Replacements in a nanobody against a DUF4833 domain-containing protein

A glutamate sits on a strand of the target, a DUF4833 domain-containing protein, placing a negative charge beside a patch of aromatic and aliphatic side chains. The binder modelled against this site is a nanobody of 122 residues. All structures and effects on binding described here come from computation, with nothing measured.

Target sequence: MAQKDCNAYRNGKFKLVDAASKTTYLIERKGKLQTESIVGTSDKLDFIVNWIDDCTYSLTPTPKTQEFLKSDLVVYTKIIGINAKELVLVTYIKDVPNSEIEMKVQIID

Starting nanobody: QVQLQESGGGLVQAGGSLRLSCAASGTIGRINVMGWYRQAPGKEREFVATINWDGRTKYADSVKGRFTISRDNAKNTVYLQMNSLKPEDTAVYYCAVAEFTRFAPSYPSLYWGQGTQVTVSS

In silico complex, binder last:
Amino acid sequence: MAQKDCNAYRNGKFKLVDAASKTTYLIERKGKLQTESIVGTSDKLDFIVNWIDDCTYSLTPTPKTQEFLKSDLVVYTKIIGINAKELVLVTYIKDVPNSEIEMKVQIID
Amino acid sequence: QVQLQESGGGLVQAGGSLRLSCAASGTIGRINVMGWYRQAPGKEREFVATINWDGRTKYADSVKGRFTISRDNAKNTVYLQMNSLKPEDTAVYYCAVAEFTRFAPSYPSLYWGQGTQVTVSS
């Protein structure tokens, strides 16, 4: 298990391309803040990051993001795979058993 | 937005069968996980079954072998076939859907149905 490799990604810039909609998402994690945005728009949403262990963190929407999304869910994310170009992530919703969702993000540093 | 409409609940004798349906409407194709949860009076909501986008299923131990979750991609509908029903299965059954939000892919949206009552008499 690459526990120390997860620590390298406590900060970073990542990209996700949704092929169906042709939408490119940018994800920037810097300190205790993760900002997510859509390339080509001015929309940005902020989340508070809290690391649980080397490979697991939670996202809590800021008050502004809560108002926009109409959600205050706490979401946990575990890094389960790392290669030269990608992170494989599992996201789950607090208090909703078996809510795991897998996703891949490109590392753009 | 996704809206969920459950159907198929009702009163049935022990040993009987029911089939629950949950139709998802709205933005379709971003749904990653669909599932069923249930809540009996005075108890916490508990997991029953889920089906992922790739068809993988998971079941609570209490229903394994008796309940089958399935989906119809063309209708964006999830089903719960409940066989060999027991009085202990009496509960309100809730459909749930988790999908990527189109604004923040790391933060999924969670939608719940209104619930459908299943009552199993002995």

Residues are numbered sequentially along each chain, without an antibody numbering scheme. At the start, the binder's third complementarity-determining region, CDR3, covers that glutamate, E36, and the neighbouring hydrophobic patch, while CDR2 and the framework meet the target loop around P97 and N98. Each mutant is made from the best design so far, the incumbent, and compared with it.

Does Y107W do anything to binding at all? Yes, it is predicted to weaken it. In CDR3, Y107 lies against target F47, P61, L69, S71, L73 and V75, and hydrogen-bonds to S71 and the backbone of L73. Tryptophan keeps the hydrophobic contacts but loses those bonds, and binder A104 comes away from target E36 and F47. Extra ring surface apparently cannot make up for the hydroxyl, and the starting design stays.

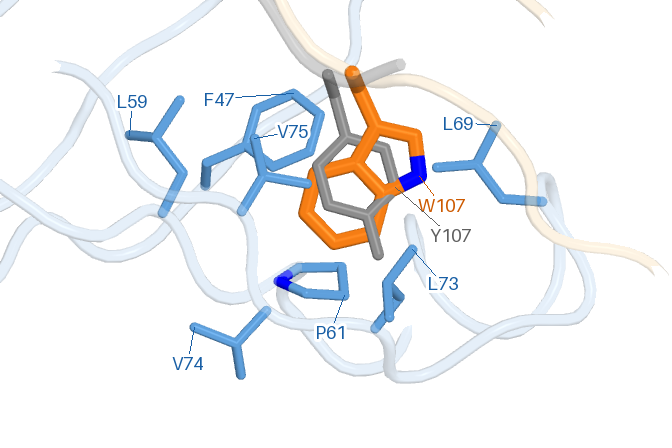
Y107W is shown near target F47, L69 and L73, with the old side chain gray, the new one orange and target residues blue. The close-ups each come from a single predicted structure, whose polar contacts are dashed; the discussion ignores those that don't recur across predictions.

Is F100Y expected to enhance or reduce affinity? It is expected to enhance it. Either ring at this CDR3 position rests on target I101. Elsewhere, binder T50 and K58 gain contact with target P97, while Y107 stops leaning on target S71. The added hydroxyl has no evident partner, so the benefit may be indirect. F100Y is carried forward.

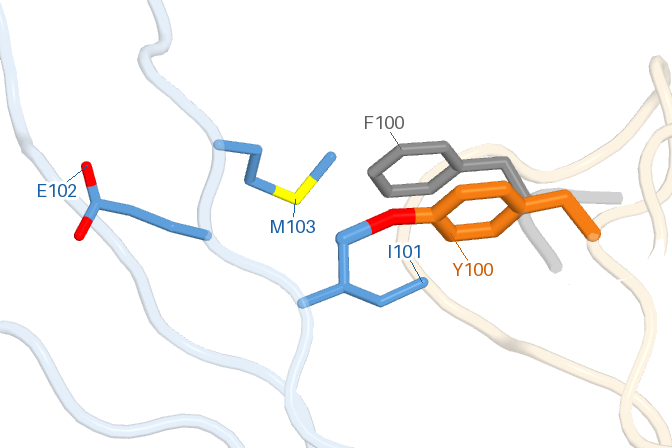
F100Y is shown beside target I101, E102 and M103.

Suppose Y107L were present: would the nanobody become a poorer binder? Yes, a far poorer one, by prediction. Leucine still reaches target F47 and V75, but gives up P61, L69, L73 and the tyrosine's hydrogen bonds. It seems too short to span the pocket, and it has no polar tip. Y107 stays.

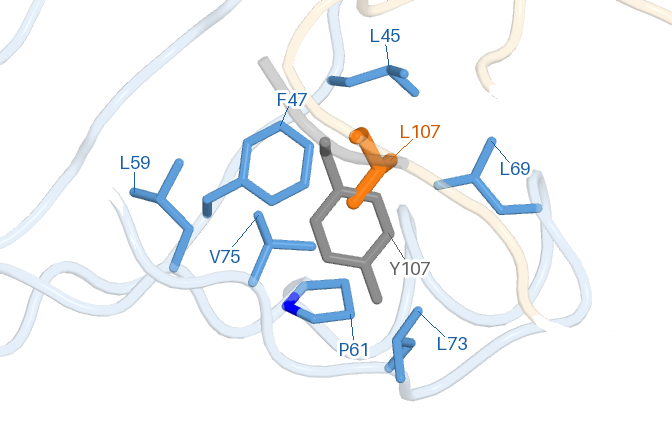
Y107L is shown among target F47, P61, L69, L73 and V75.

Is the W53Y+S109L mutant expected to keep, gain or lose binding? It is expected to gain. In CDR2, W53 has no lasting contact with the target, whereas Y53 meets I101. In CDR3, S109 only grazes target L69 and S71, whereas leucine settles against L69, a natural pairing of nonpolar side chains. Either replacement could be responsible, and both enter the incumbent.

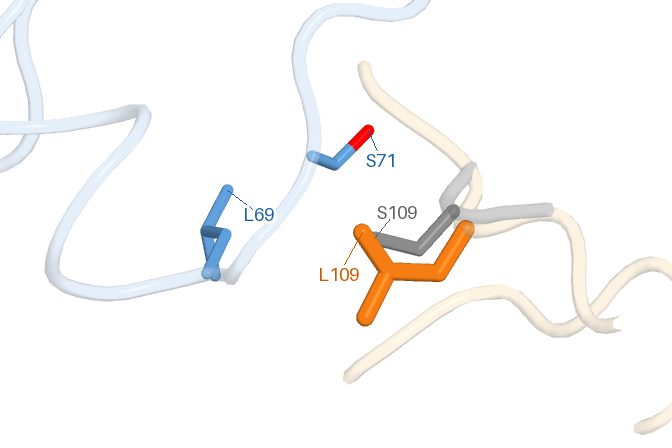
S109L is shown next to target L69 and S71.

Does the N52T mutant hold the target more tightly? Seemingly not; its modelled grip loosens. Both side chains at this CDR2 position touch target N98, but in the mutant, binder N32 loses its hydrogen bond to the backbone of target S99. The branched threonine may disturb the fit of the neighbouring loop. N52 is retained.

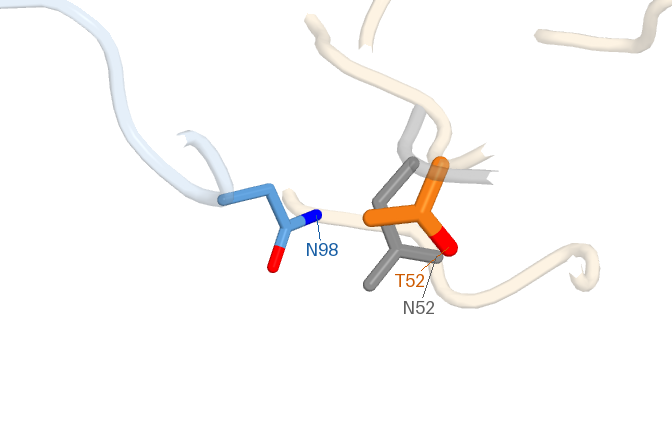
N52T is shown with target N98.

Does A104S push affinity up or down? Up, according to the prediction. Alanine at this CDR3 position touches target F47, while serine instead hydrogen-bonds to target E36. Binder F103 also gains contact with target L69, although S106 loses its backbone bond to E36. A small hydroxyl plausibly suits a carboxylate that the loop partly screens from water. A104S joins the incumbent.

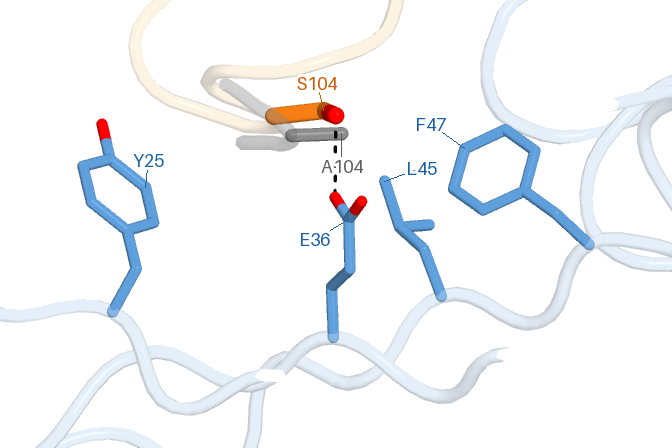
A104S is shown near target Y25, E36, L45 and F47.

Does Y100I+Y107D make any difference to binding? Yes, it greatly weakens predicted binding. Isoleucine preserves the contact with target I101. Aspartate keeps only target F47 from the tyrosine's partners and brings its negative charge close to E36. Repulsion and an underfilled pocket are the likely causes, though this pair alone cannot assign the blame. Neither replacement is kept.

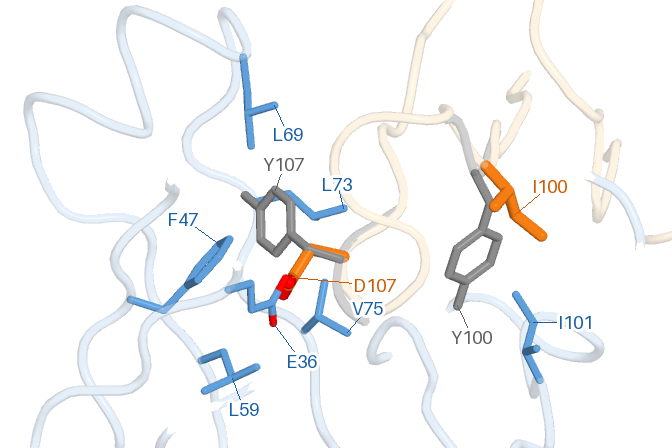
Y100I+Y107D is shown with target E36, F47, L73 and I101.

Should S106R be affinity-enhancing or affinity-reducing? It is expected to be reducing. The CDR3 serine hydrogen-bonds to target E36. Arginine forms a salt bridge there, adds hydrogen bonds to target Y57 and T77, and touches M103. These richer contacts do not explain the loss; fitting and dehydrating a long, charged side chain may cost more than they return. S106 stays.

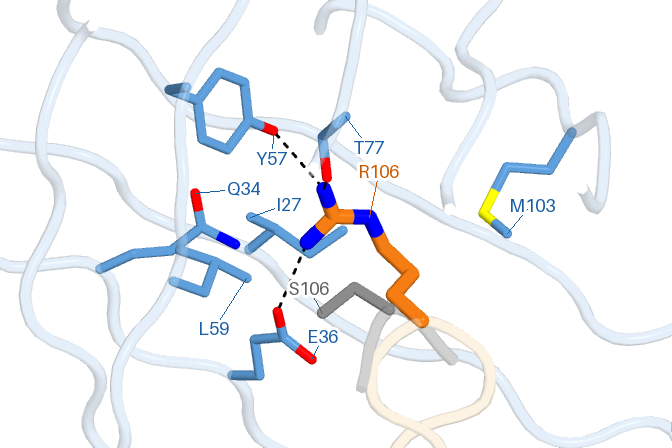
S106R is shown among target E36, Y57, T77 and M103.

With L109V in place, would the nanobody bind more poorly? No, it is predicted to bind about as well as before. The shorter valine touches target S71 in place of L69, and binder F103 also loses L69. These particular contacts appear dispensable, but with no clear gain the incumbent keeps leucine.

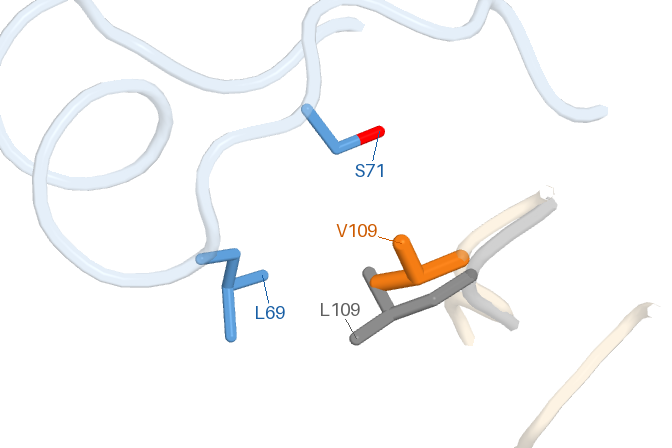
L109V is shown beside target L69 and S71.

Would the N32D+Y100F mutant keep, gain or lose binding? It is predicted to lose some. In CDR1, aspartate still touches target I101 but lacks the amide that can donate a hydrogen bond to the S99 backbone, and that bond disappears. Phenylalanine keeps target I101 and adds M103. Other contacts shift, including loss of the salt bridge from binder R30 to target D18. Since Y100F also undoes an earlier gain, either replacement could contribute, and both are dropped.

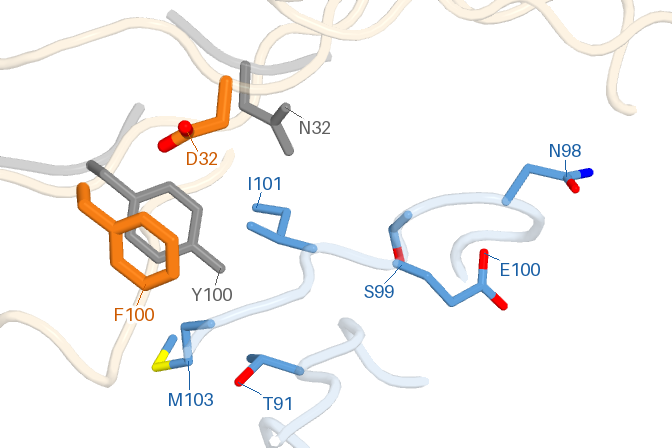
N32D+Y100F is shown near target N98, S99, I101 and M103.

Does Y100I alone tighten the hold on the target? Seemingly not; the computed grip stays similar. Isoleucine rests on target I101 as tyrosine does, so a ring appears unnecessary here. This also points to Y107D as the source of the large loss in Y100I+Y107D. The incumbent keeps Y100.

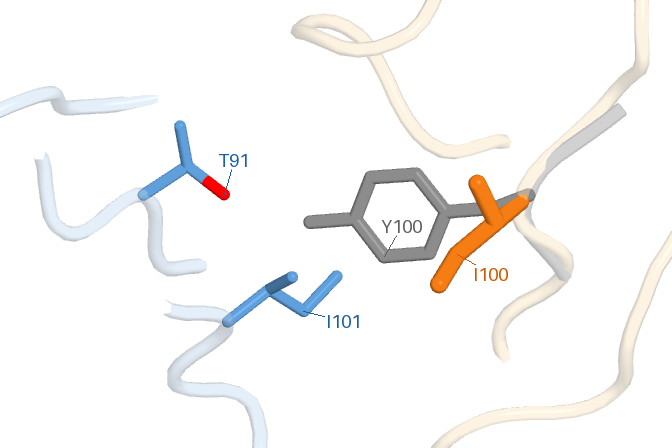
Y100I is shown with target T91 and I101.

Which way does Y107W move affinity in the present incumbent? Down, and by a large predicted margin. Tryptophan retains the hydrophobic partners and even reaches target L59, yet again loses the hydrogen bonds to S71 and the L73 backbone. Leucine and aspartate lose them too, suggesting that the pocket rewards a ring with a well-placed hydroxyl. Y107 remains.

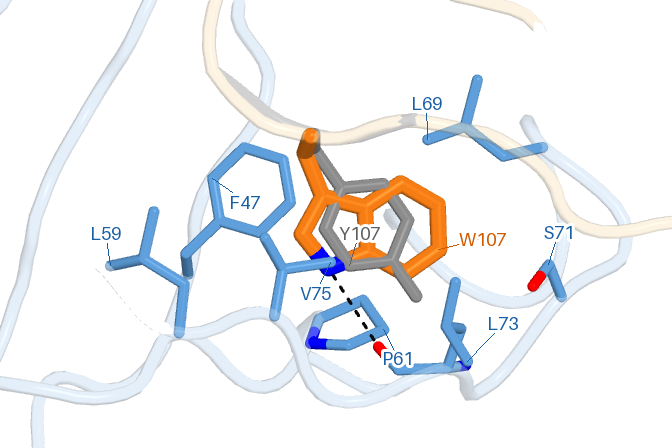
Y107W is shown among target F47, L59, S71 and L73.

Does R102Y affect binding at all? Yes, it weakens it in the model. This CDR3 position keeps its backbone hydrogen bond to target Y25, but trades a salt bridge with D43 for contact with T23 and I38. Contacts also rearrange farther away, where binder N32 loses target S99 and I101. The cost could lie in either change or in accommodating the ring. R102 stays.

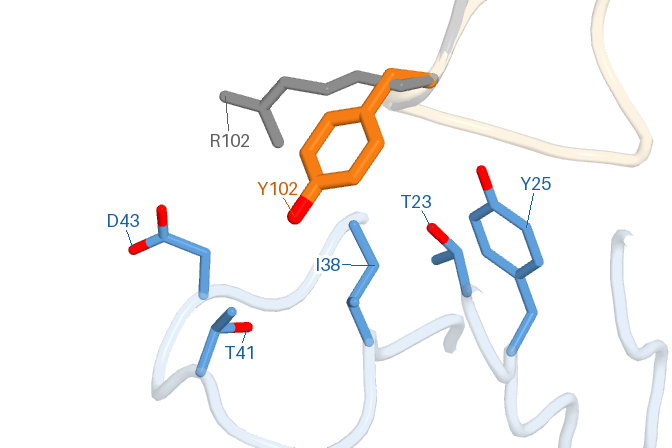
R102Y is shown near target T23, Y25, I38 and D43.

Is R30K expected to raise affinity or lower it? It is expected to do neither. In CDR1, arginine forms a salt bridge with target D18, while lysine, despite sharing its charge, finds no stable partner. The bridge seems to add little, as is common for ion pairs exposed to water. The incumbent is unchanged.

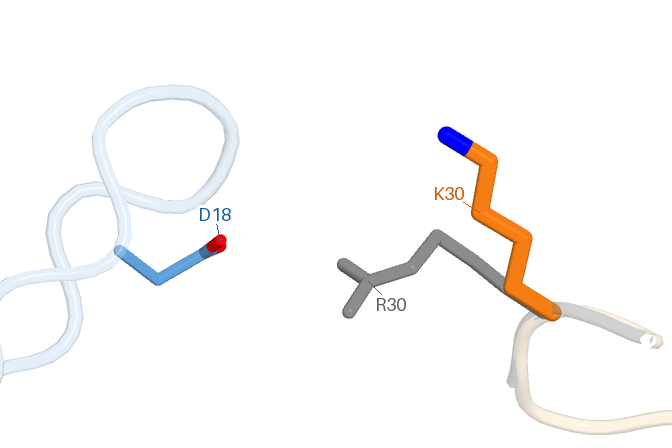
R30K is shown with target D18.

Suppose the nanobody carried R30Q+P105V: would binding suffer? No, it is predicted to stay about the same. Glutamine gives up the bridge to target D18. In CDR3, valine keeps proline's contact with target Y25 and loses L16, but has a backbone NH, which proline lacks, and makes a backbone hydrogen bond to E36. Binder S106 also gains a bond to target Q34. Gains and losses may cancel, and neither replacement is adopted.

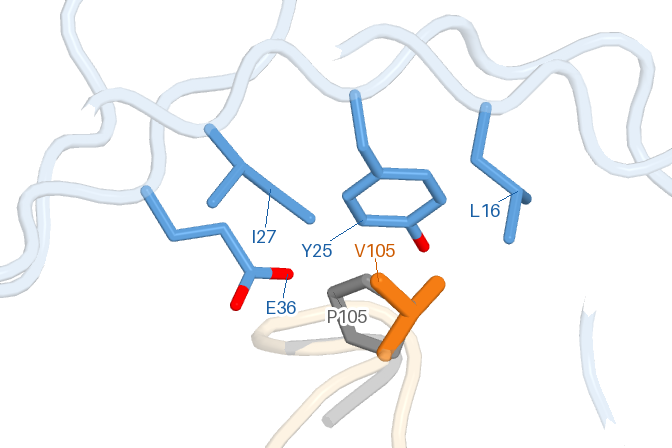
P105V is shown beside target L16, Y25, I27 and E36.

Is the Y100E mutant likely to keep, gain or lose binding? It is predicted to keep it. Glutamate still touches target I101, presumably through its methylene groups, though binder R30 and N32 lose their bonds to target D18 and S99. Losing the S99 bond is therefore not always costly, which cautions against blaming it alone in earlier mutants. Y100 is retained.

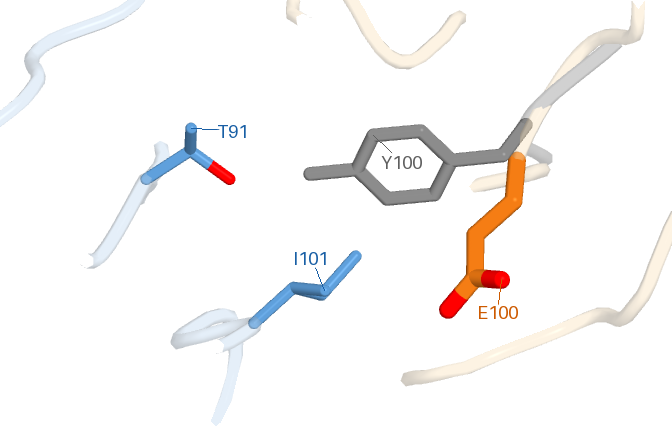
Y100E is shown near target T91 and I101.

Does the R102N mutant grip the target more firmly? Apparently not; its predicted hold is similar. Asparagine keeps the backbone bond to target Y25 and forgoes the salt bridge with D43. That suggests R102Y suffers more from its ring or the accompanying rearrangement than from the missing charge. The incumbent stands.

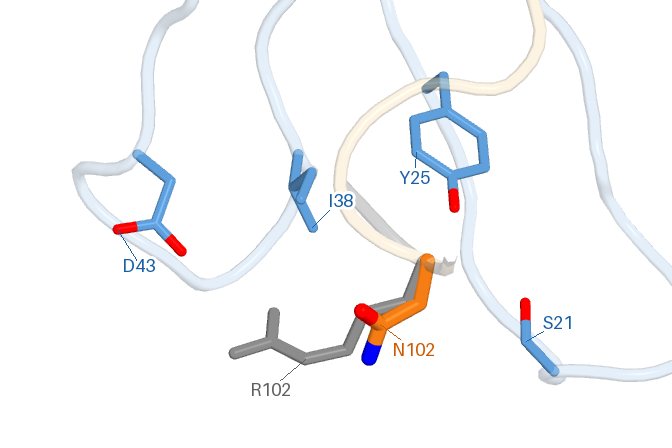
R102N is shown among target S21, Y25, I38 and D43.

The best design overall carries W53Y+F100Y+A104S+S109L and is predicted to bind far better than the starting nanobody.

Final sequence: QVQLQESGGGLVQAGGSLRLSCAASGTIGRINVMGWYRQAPGKEREFVATINYDGRTKYADSVKGRFTISRDNAKNTVYLQMNSLKPEDTAVYYCAVAEYTRFSPSYPLLYWGQGTQVTVSS

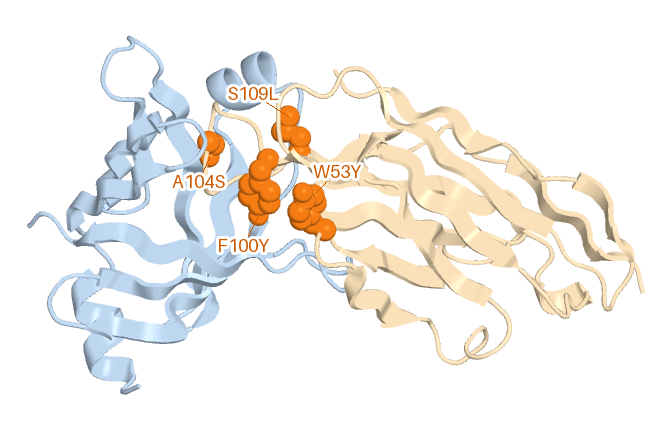
The whole final complex is shown with the target pale blue, the binder pale orange and the side chains that differ from the start as orange spheres.

What does this target want from a binder? Above all, the predictions favor tyrosine at binder position 107, with its ring among target F47, P61, L69, L73 and V75 and its hydrogen bonds to S71 and the L73 backbone. They favor small hydroxyl side chains at binder 104 and 106 to meet target E36, and asparagine over threonine at 52, beside target N98. Leucine and valine serve about equally at binder 109. At binder 100, tyrosine beats phenylalanine, yet isoleucine and glutamate roughly match it, a pattern the shared contact with target I101 does not explain.

The predictions disfavor tryptophan, leucine or aspartate at binder 107, arginine at 106, tyrosine at 102 and the N32D+Y100F pair. The salt bridges to target D18 and D43 appear optional, and a side chain that makes more contacts is not necessarily a better fit.